# An antibody Fv against a Pseudomonas DUF1652 protein

The starting design was an antibody Fv, modelled against a DUF1652 domain-containing protein from Pseudomonas.

Target sequence: MHRLTAKIRSALPSDTPFALDVHDEVIELTISDPASSSVISRLLYQRHLENRGLLDTLVNDIQAELLRNRCGTY

Starting design: VH: EVQLQQSGTVLARPGTSVKMSCKASGYDFTFYIMHWVKQRPGQGLEWIGSIDPYDGYTNYKQKFKGKAKLTAVTSASTAYMEVNSLTNEDSAVYYCTRTDVVRTKLYWGQGTLVTVSA VL: DIQMTQTTSSLSASLGDRVTIGCRASQDVRNYVNWYQQKPDGAVRLLIYYASKLESGVPSRFSGSGSGTHFSLTISNLEQEDIGTYFCHQGFYERHTFGSGTKLEIK

Predicted complex (target, then binder):
């Protein structure tokens, strides 16, 4: 849990709040971006917390969507 | 682009097994969960189970445990489903689906028709 | 497992009508509900995702609403091409579940 939080924090701009909501076996990651007025939502399962490949892909994917949202189109 | 190409129509006899395939392209196969869905003629969609190609972790709907077996071959970017002990109730179209980056919307294969008859 | 309930199994409407199809989840699924159209030939098309977001290429006469446990799909200004079966789907839990479907016929 601390490792996931640290990984997400380090991958995001400091002005993008995020929340982790654990519900049974599901972890809901919600990222708010005031700069683009957008919300990014992702689901992860607890068994994935030790899957570095999946976590790296998740982070890269979030960064790409955040960049796209801030740039408008593409 | 994400594409899921499923294997062709199967005509099978009761009591036998069928193994069908779903070849993925356009994305990193190991980082997205593959789901399988059954649809009998004129009926709704029924989730069978899922496989995580990264580590082979599977989930099954209870009625399909022991009936369906999900596997994945990462070097071929292909997921497989084997349905054993076939009966008329197994005659259906079977779809493979993959979640997108939001993990909720599904990309669908074209379906594999399985017909079980004596 | 989460039950997704569509109480209406079939619906008959006229061209130009507005119809609403409901879907209820047995537990809170946040906004992770999608709506699919299955054409008579079996092809499945995503219409709405994340409860209310319109999929690219889908006509704006389709709209979705709801959150938590109650969801609906609205089709405005019905057209002949809208014939098919509509079903909801929850993707909040890894064990996905589908509604039984609502068959739409144009009369």
């Amino acid at each position: 849990m601390h490792r996931l939080t640290a990984k997400i924090r380090s991958a995001l701009p400091s002005d993008t709040p995020f929340a982790l909501d654990v519900h049974d076996e599901v972890i809901e990651l919600t990222i708010s971006d005031p700069a683009s007025s957008s919300v990014i939502s992702r689901l992860l399962y607890q068994r994935h917390l030790e899957n570095r490949g999946l976590l790296d892909t998740l982070v890269n994917d979030i960064q790409a969507e955040l960049l796209r949202n801030r740039c408008g189109t593409y | 682009e994400v594409q899921l190409q499923q294997s062709g129509t199967v005509l099978a006899r009761p009591g036998t097994s069928v193994k069908m395939s779903c070849k993925a392209s356009g994305y990193d196969f190991t980082f997205y969960i593959m789901h399988w869905v059954k649809q009998r003629p004129g009926q709704g969609l029924e989730w069978i189970g899922s496989i995580d190609p990264y580590d082979g972790y599977t989930n099954y709907k209870q009625k399909f445990k022991g009936k369906a077996k999900l596997t994945a071959v990462t070097s071929a970017s292909t997921a497989y489903m084997e349905v054993n002990s076939l009966t008329n109730e197994d005659s259906a179209v079977y779809y493979c689906t993959r979640t997108d980056v939001v993990r909720t919307k599904l990309y669908w294969g074209q379906g594999t028709l399985v017909t079980v008859s004596a | 497992d989460i039950q997704m309930t569509q109480t209406t199994s079939s619906l008959s409407a006229s061209l130009g009508d507005r119809v609403t199809i409901g879907c209820r989840a047995s537990q809170d699924v946040r906004n992770y509900v999608n709506w699919y159209q299955q054409k008579p030939d079996g092809a499945v098309r995503l219409l709405i995702y994340y409860a209310s977001k319109l999929e690219s290429g889908v006509p704006s006469r389709f709209s979705g609403s709801g959150s938590g446990t109650h969801f609906s799909l609205t089709i405005s200004n019905l057209e002949q091409e809208d014939i098919g079966t509509y079903f909801c789907h929850q993707g909040f839990y890894e064990r996905h579940t589908f509604g039984s479907g609502t068959k739409l016929e144009i009369k």

Its light chain lay across the target's strands, with aromatic side chains on H23, V26 and L43 and salt bridges to D21, E28 and R47. Its heavy chain reached from target Y45, over the loop carrying H48 and N51, to the helix at L54 and T57. Residues are numbered sequentially along each chain, not by an antibody scheme.

Every structure and binding outcome here was computed, not measured. Each step was compared with the best design up to that point, the reference.

## Around the edges of the site

The first step paired heavy-chain Y54F and Y57R in CDR-H2, where the tyrosines rested on target N51 and R47, respectively. The variant was predicted to associate about as readily as the reference, and was not kept. F54 still lay on N51, while R57 only grazed R47, suggesting that neither the hydroxyl at 54 nor the ring at 57 was essential.

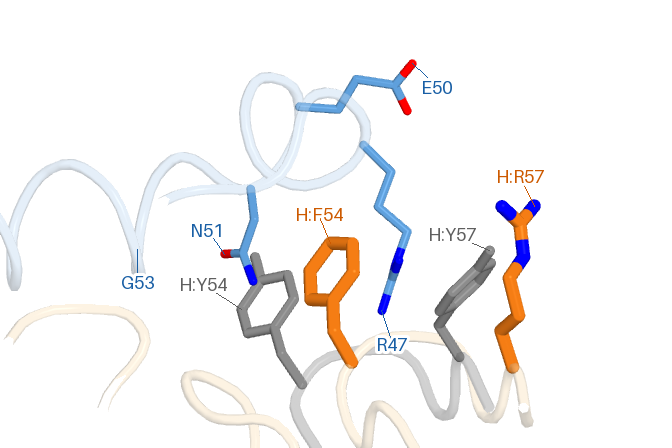
Heavy-chain Y54F and Y57R near target R47 and N51, with old side chains gray, new ones orange and target residues blue. Throughout, dashed lines are the polar contacts of just the one model drawn; the discussion ignores those that don't recur across predictions.

Next came heavy-chain V102L with light-chain R30H. The valine, in CDR-H3, brushed target S41 and R42, and the arginine, in CDR-L1, formed salt bridges with D21 and E28. Taking on both brought a predicted loss of binding, and no reliable pose emerged. A mostly neutral histidine would replace those salt bridges poorly, but the leucine could also have been responsible.

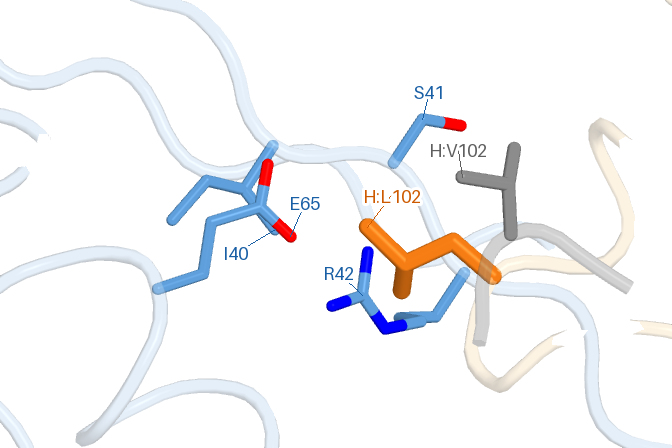
Heavy-chain V102L, overlaid on the reference pose, near target S41 and R42.

## CDR-L3 and the heavy-chain loops

Light-chain F92Y added a hydroxyl to a CDR-L3 ring that sat against target H23, V26 and L43. The predicted strength of binding grew, and this variant became the reference. Y92 stayed on V26 and L43, and its backbone hydrogen-bonded to target Y45. Light-chain Y93 gained packing on D24, while light-chain R30 lost its bridge to E28. The benefit may have come from a small resettling of the loop.

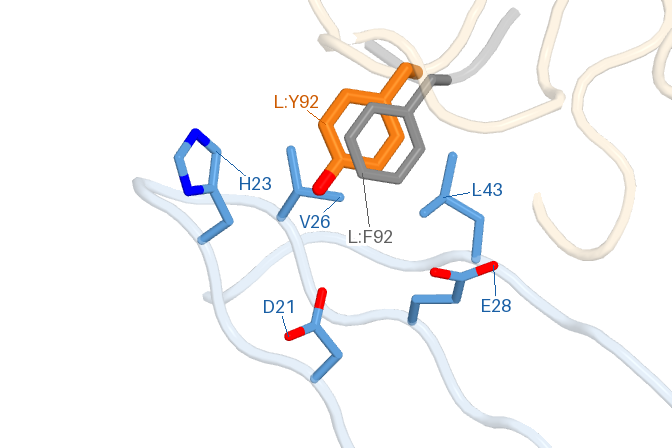
Light-chain F92Y among target H23, V26, E28 and L43.

Consider heavy-chain I33D, at a CDR-H1 position with no steady target contact in this reference. It made predicted binding far worse and left the binder without a dependable pose. Lost contacts did not explain this; perhaps a carboxylate was costly in a sheltered spot suited to a hydrophobic residue.

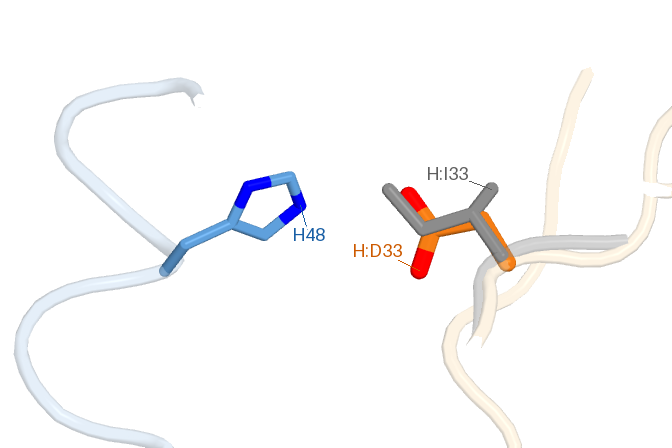
Heavy-chain I33D, overlaid on the reference pose, near target H48.

Light-chain Y92N replaced the ring lying on target V26 and L43 with a small amide. This variant was predicted to associate far less readily than the reference, and its placement was uncertain. Since phenylalanine and tyrosine had both fitted here, the hydrophobic patch probably needed a broad side chain to cover it.

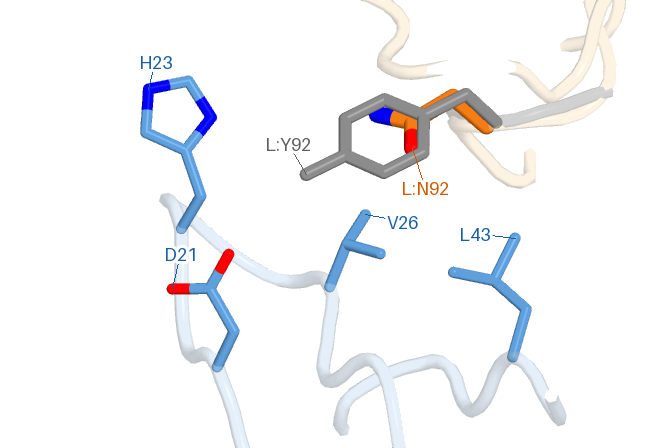
Light-chain Y92N beside target H23, V26 and L43.

Heavy-chain V102I enlarged a valine that by now touched target R42 and L58 and shared a backbone hydrogen bond with L43. The result was essentially no change in predicted binding, so the reference stayed. Isoleucine preserved those contacts and reached D61, while light-chain Y93 lost its packing on D24. The extra carbon apparently fitted without adding much.

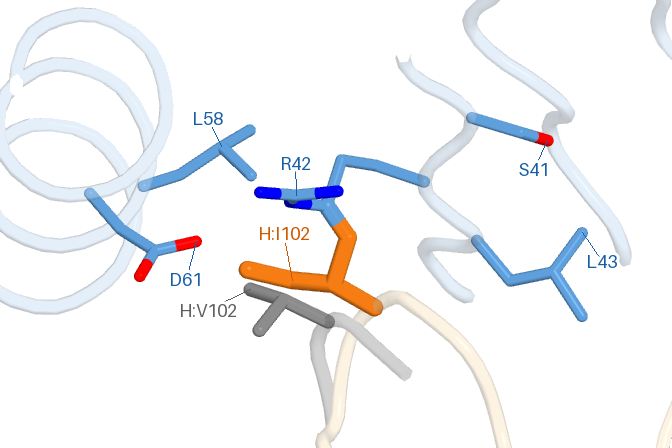
Heavy-chain V102I among target R42, L43, L58 and D61.

The next step combined heavy-chain Y54F with light-chain Y93E. Y54 only skimmed target N51, whereas Y93 hydrogen-bonded to H23 and D24 and lay along D24, E25 and V26. Predicted binding strength held about level, and the pair was not kept. E93 gave up those contacts and merely grazed Y45. In the heavy chain, however, F54 and D52 engaged N51, Y32 met T57, and V102 met D61, possibly compensating.

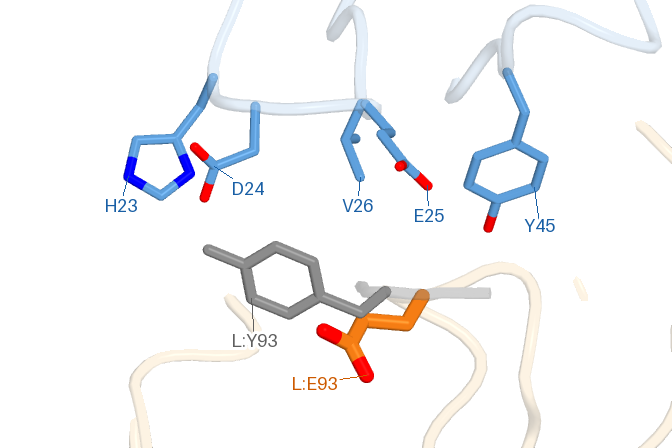
Light-chain Y93E near target H23, D24, V26 and Y45.

## The first loop of each chain

Take light-chain Y32K, which replaced a tyrosine that hydrogen-bonded to target E28 and S41 and leaned on E28 and L43. It worsened predicted binding, and no trustworthy pose was found. Lysine could in principle pair with E28, but probably could not reproduce the ring's flat packing surface.

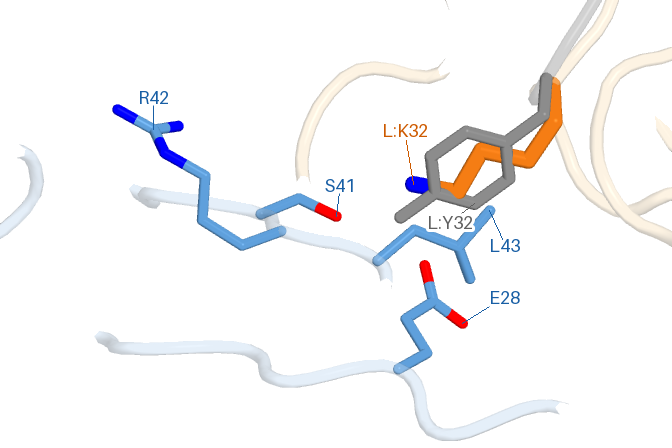
Light-chain Y32K, overlaid on the reference pose, near target E28, S41 and L43.

Heavy-chain F31Y altered a ring that made only glancing contact with target T57. The variant was expected to associate about as readily as the reference, which remained in place. Y31 settled on G53 and heavy-chain V101 reached T57, but heavy-chain T104 left L43, in what looked like an even trade.

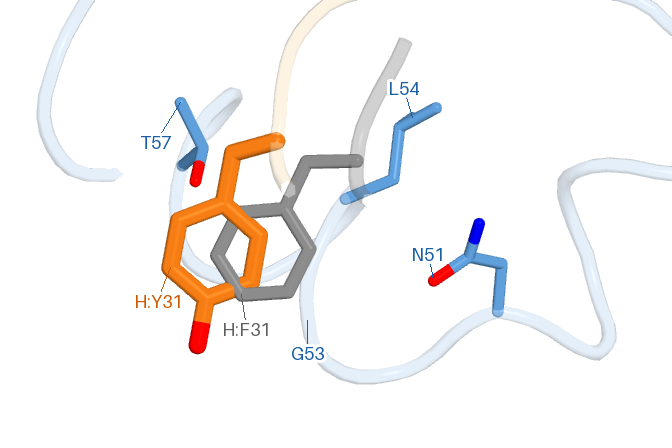
Heavy-chain F31Y beside target G53, L54 and T57.

Light-chain Y32R again replaced the tyrosine contacting target E28, S41 and L43. With arginine there, the result was a loss of modelled binding, and the pose was unresolved. Two positive side chains had now fallen short, suggesting that the tyrosine's shape mattered more than a charge opposite E28.

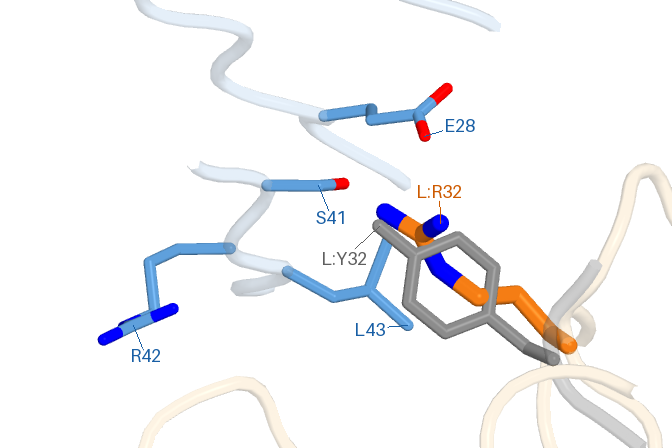
Light-chain Y32R, overlaid on the reference pose, near target E28, S41 and L43.

## The heavy-chain face

Heavy-chain V102K and R103K arrived together in CDR-H3. V102 had contacted target R42, L58 and the L43 backbone, while R103 formed a salt bridge with E65, close to the like charges of R42 and R68. Predicted binding strength grew greatly, and the double variant became the reference.

K102 took over the E65 bridge, still beside R42, and K103 lay on L43 and Y45, hydrogen-bonding to the L43 backbone. Heavy-chain V101 gained D61 as T104 left L43. Target E28 picked up light-chain R30 and Y92 and lost its hydrogen bond with light-chain Y32, while R30 released D21. The lysines seemed to divide the work more favorably, though neither was tested alone.

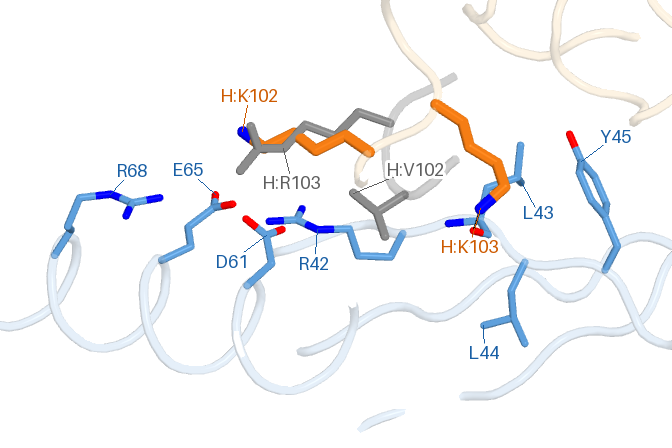
Heavy-chain V102K and R103K among target R42, L43, Y45 and E65.

Now consider heavy-chain Y54D, which exchanged the ring resting on target N51 for a short acid. It improved predicted binding and was carried into the reference. D54 still touched N51, and light-chain Y93 lost its packing on D24, so the contacts did not explain the gain. A negative charge may have suited this arginine-bearing stretch of the target.

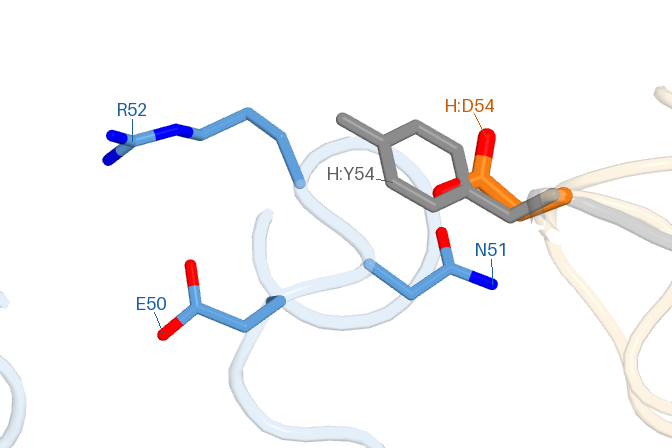
Heavy-chain Y54D beside target E50, N51 and R52.

Heavy-chain I33D was then combined with light-chain N31K. The isoleucine now nestled against target H48 and L54, whereas the CDR-L1 asparagine had no lasting contact. The variant was predicted to associate far less readily than the reference. It adopted a different pose, with D33 forming a salt bridge to target R9 and K31 unengaged. This step alone could not apportion the loss.

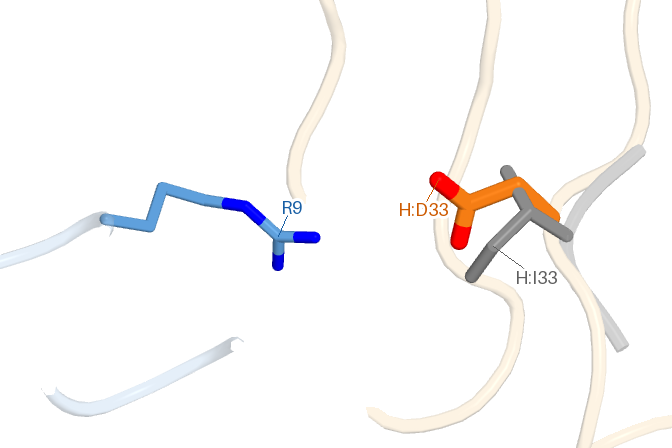
Heavy-chain I33D near target R9, with the reference overlaid on the variant's pose.

Heavy-chain I33D followed on its own, removing the same side chain from target H48 and L54. The result was a large loss of predicted binding. The pose changed again, with D33 scarcely reaching R9. Aspartate was therefore enough to cause the damage, probably because a charge was poorly accommodated against the target's leucine.

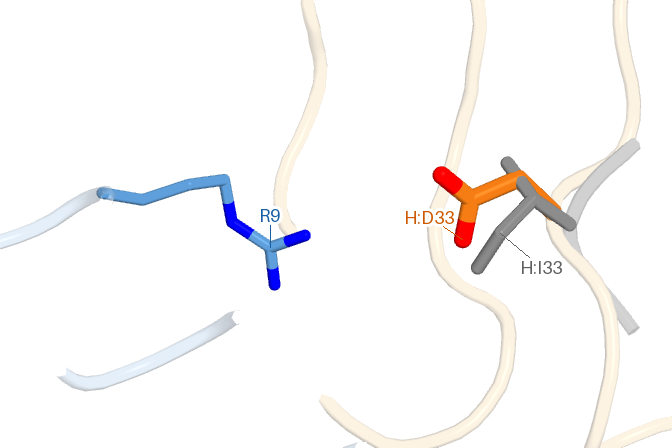
Heavy-chain I33D alone near target R9, with the reference overlaid on the variant's pose.

Heavy-chain V101F put a large ring where valine fitted against the target helix at T57, L58 and D61. Computed binding strength shrank sharply, and the binder could not be placed with confidence. The likeliest reading was that the space against the helix was too tight for phenylalanine.

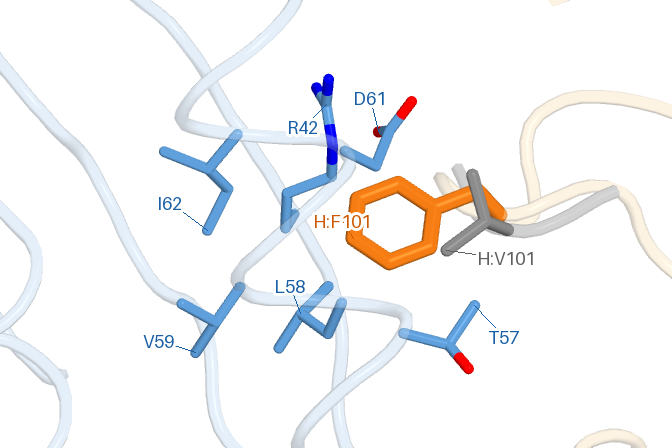
Heavy-chain V101F, overlaid on the reference pose, near target T57, L58 and D61.

## The light-chain rim

Consider light-chain N31K by itself, at a position with no steady partner on the target. It left predicted binding about where it was and was not retained. The lysine found no partner either, although light-chain Y93 regained packing on D24. This supported attributing the earlier pair's loss to heavy-chain I33D.

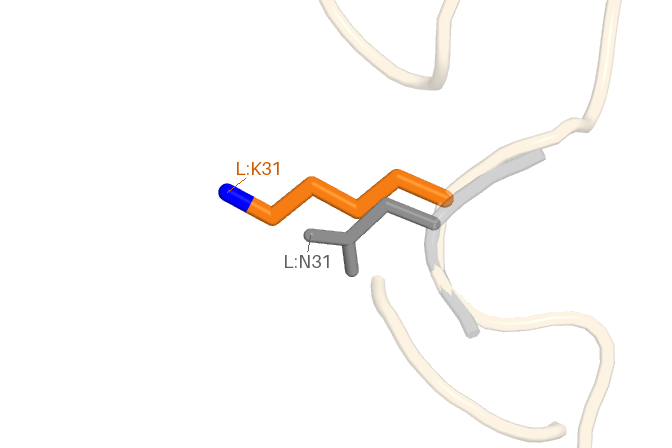
Light-chain N31K, with no target residue close enough to be drawn.

Light-chain Y93S removed a tyrosine that hydrogen-bonded to target H23 and D24 and covered E25 and V26. The variant was predicted to associate about as readily as the reference, which stood. Serine only brushed E25, V26 and Y45, and light-chain E94 came near the like charge of E25. The tyrosine's contacts apparently contributed less than their appearance suggested.

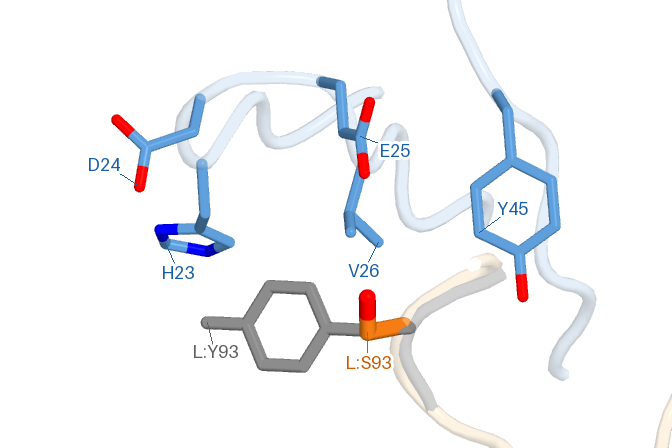
Light-chain Y93S near target H23, D24, E25 and V26.

## The whole interface

The best design carried heavy-chain Y54D, V102K and R103K with light-chain F92Y. It was predicted to bind far better than the start, with a confidently modelled interface.

Final design: VH: EVQLQQSGTVLARPGTSVKMSCKASGYDFTFYIMHWVKQRPGQGLEWIGSIDPDDGYTNYKQKFKGKAKLTAVTSASTAYMEVNSLTNEDSAVYYCTRTDVKKTKLYWGQGTLVTVSA VL: DIQMTQTTSSLSASLGDRVTIGCRASQDVRNYVNWYQQKPDGAVRLLIYYASKLESGVPSRFSGSGSGTHFSLTISNLEQEDIGTYFCHQGYYERHTFGSGTKLEIK

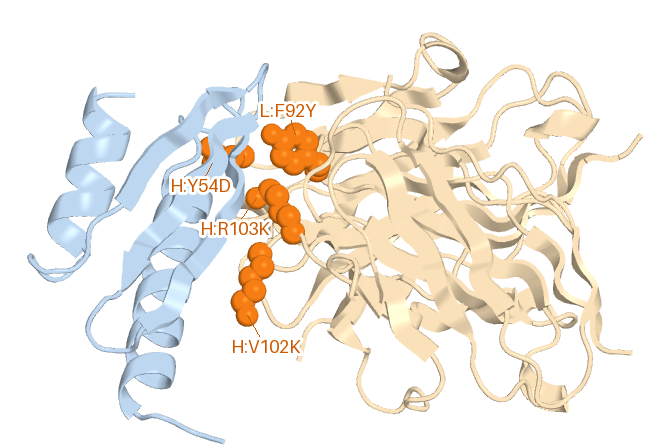
The final complex, with the target pale blue, the binder pale orange and side chains that differ from the start as orange spheres.

So what did this target want? On its strands, the predictions favored aromatic cover: tyrosine at light-chain 92 over V26, E28 and L43, and tyrosine at light-chain 32 against L43. In the heavy chain, they favored a compact valine at 101 against the helix and a hydrophobic isoleucine at 33 beside H48 and L54. They also preferred lysines together at heavy-chain 102 and 103, one reaching E65 and the other lying along L43 and Y45, and aspartate at heavy-chain 54 beside N51.

Light-chain 31 and 93 and heavy-chain 31 and 57 appeared tolerant of the substitutions tried. The predictions argued most strongly against aspartate at heavy-chain 33, a bulky ring at heavy-chain 101 and a small amide at light-chain 92. They also disfavored a positive side chain at light-chain 32, even with an acidic target residue within reach.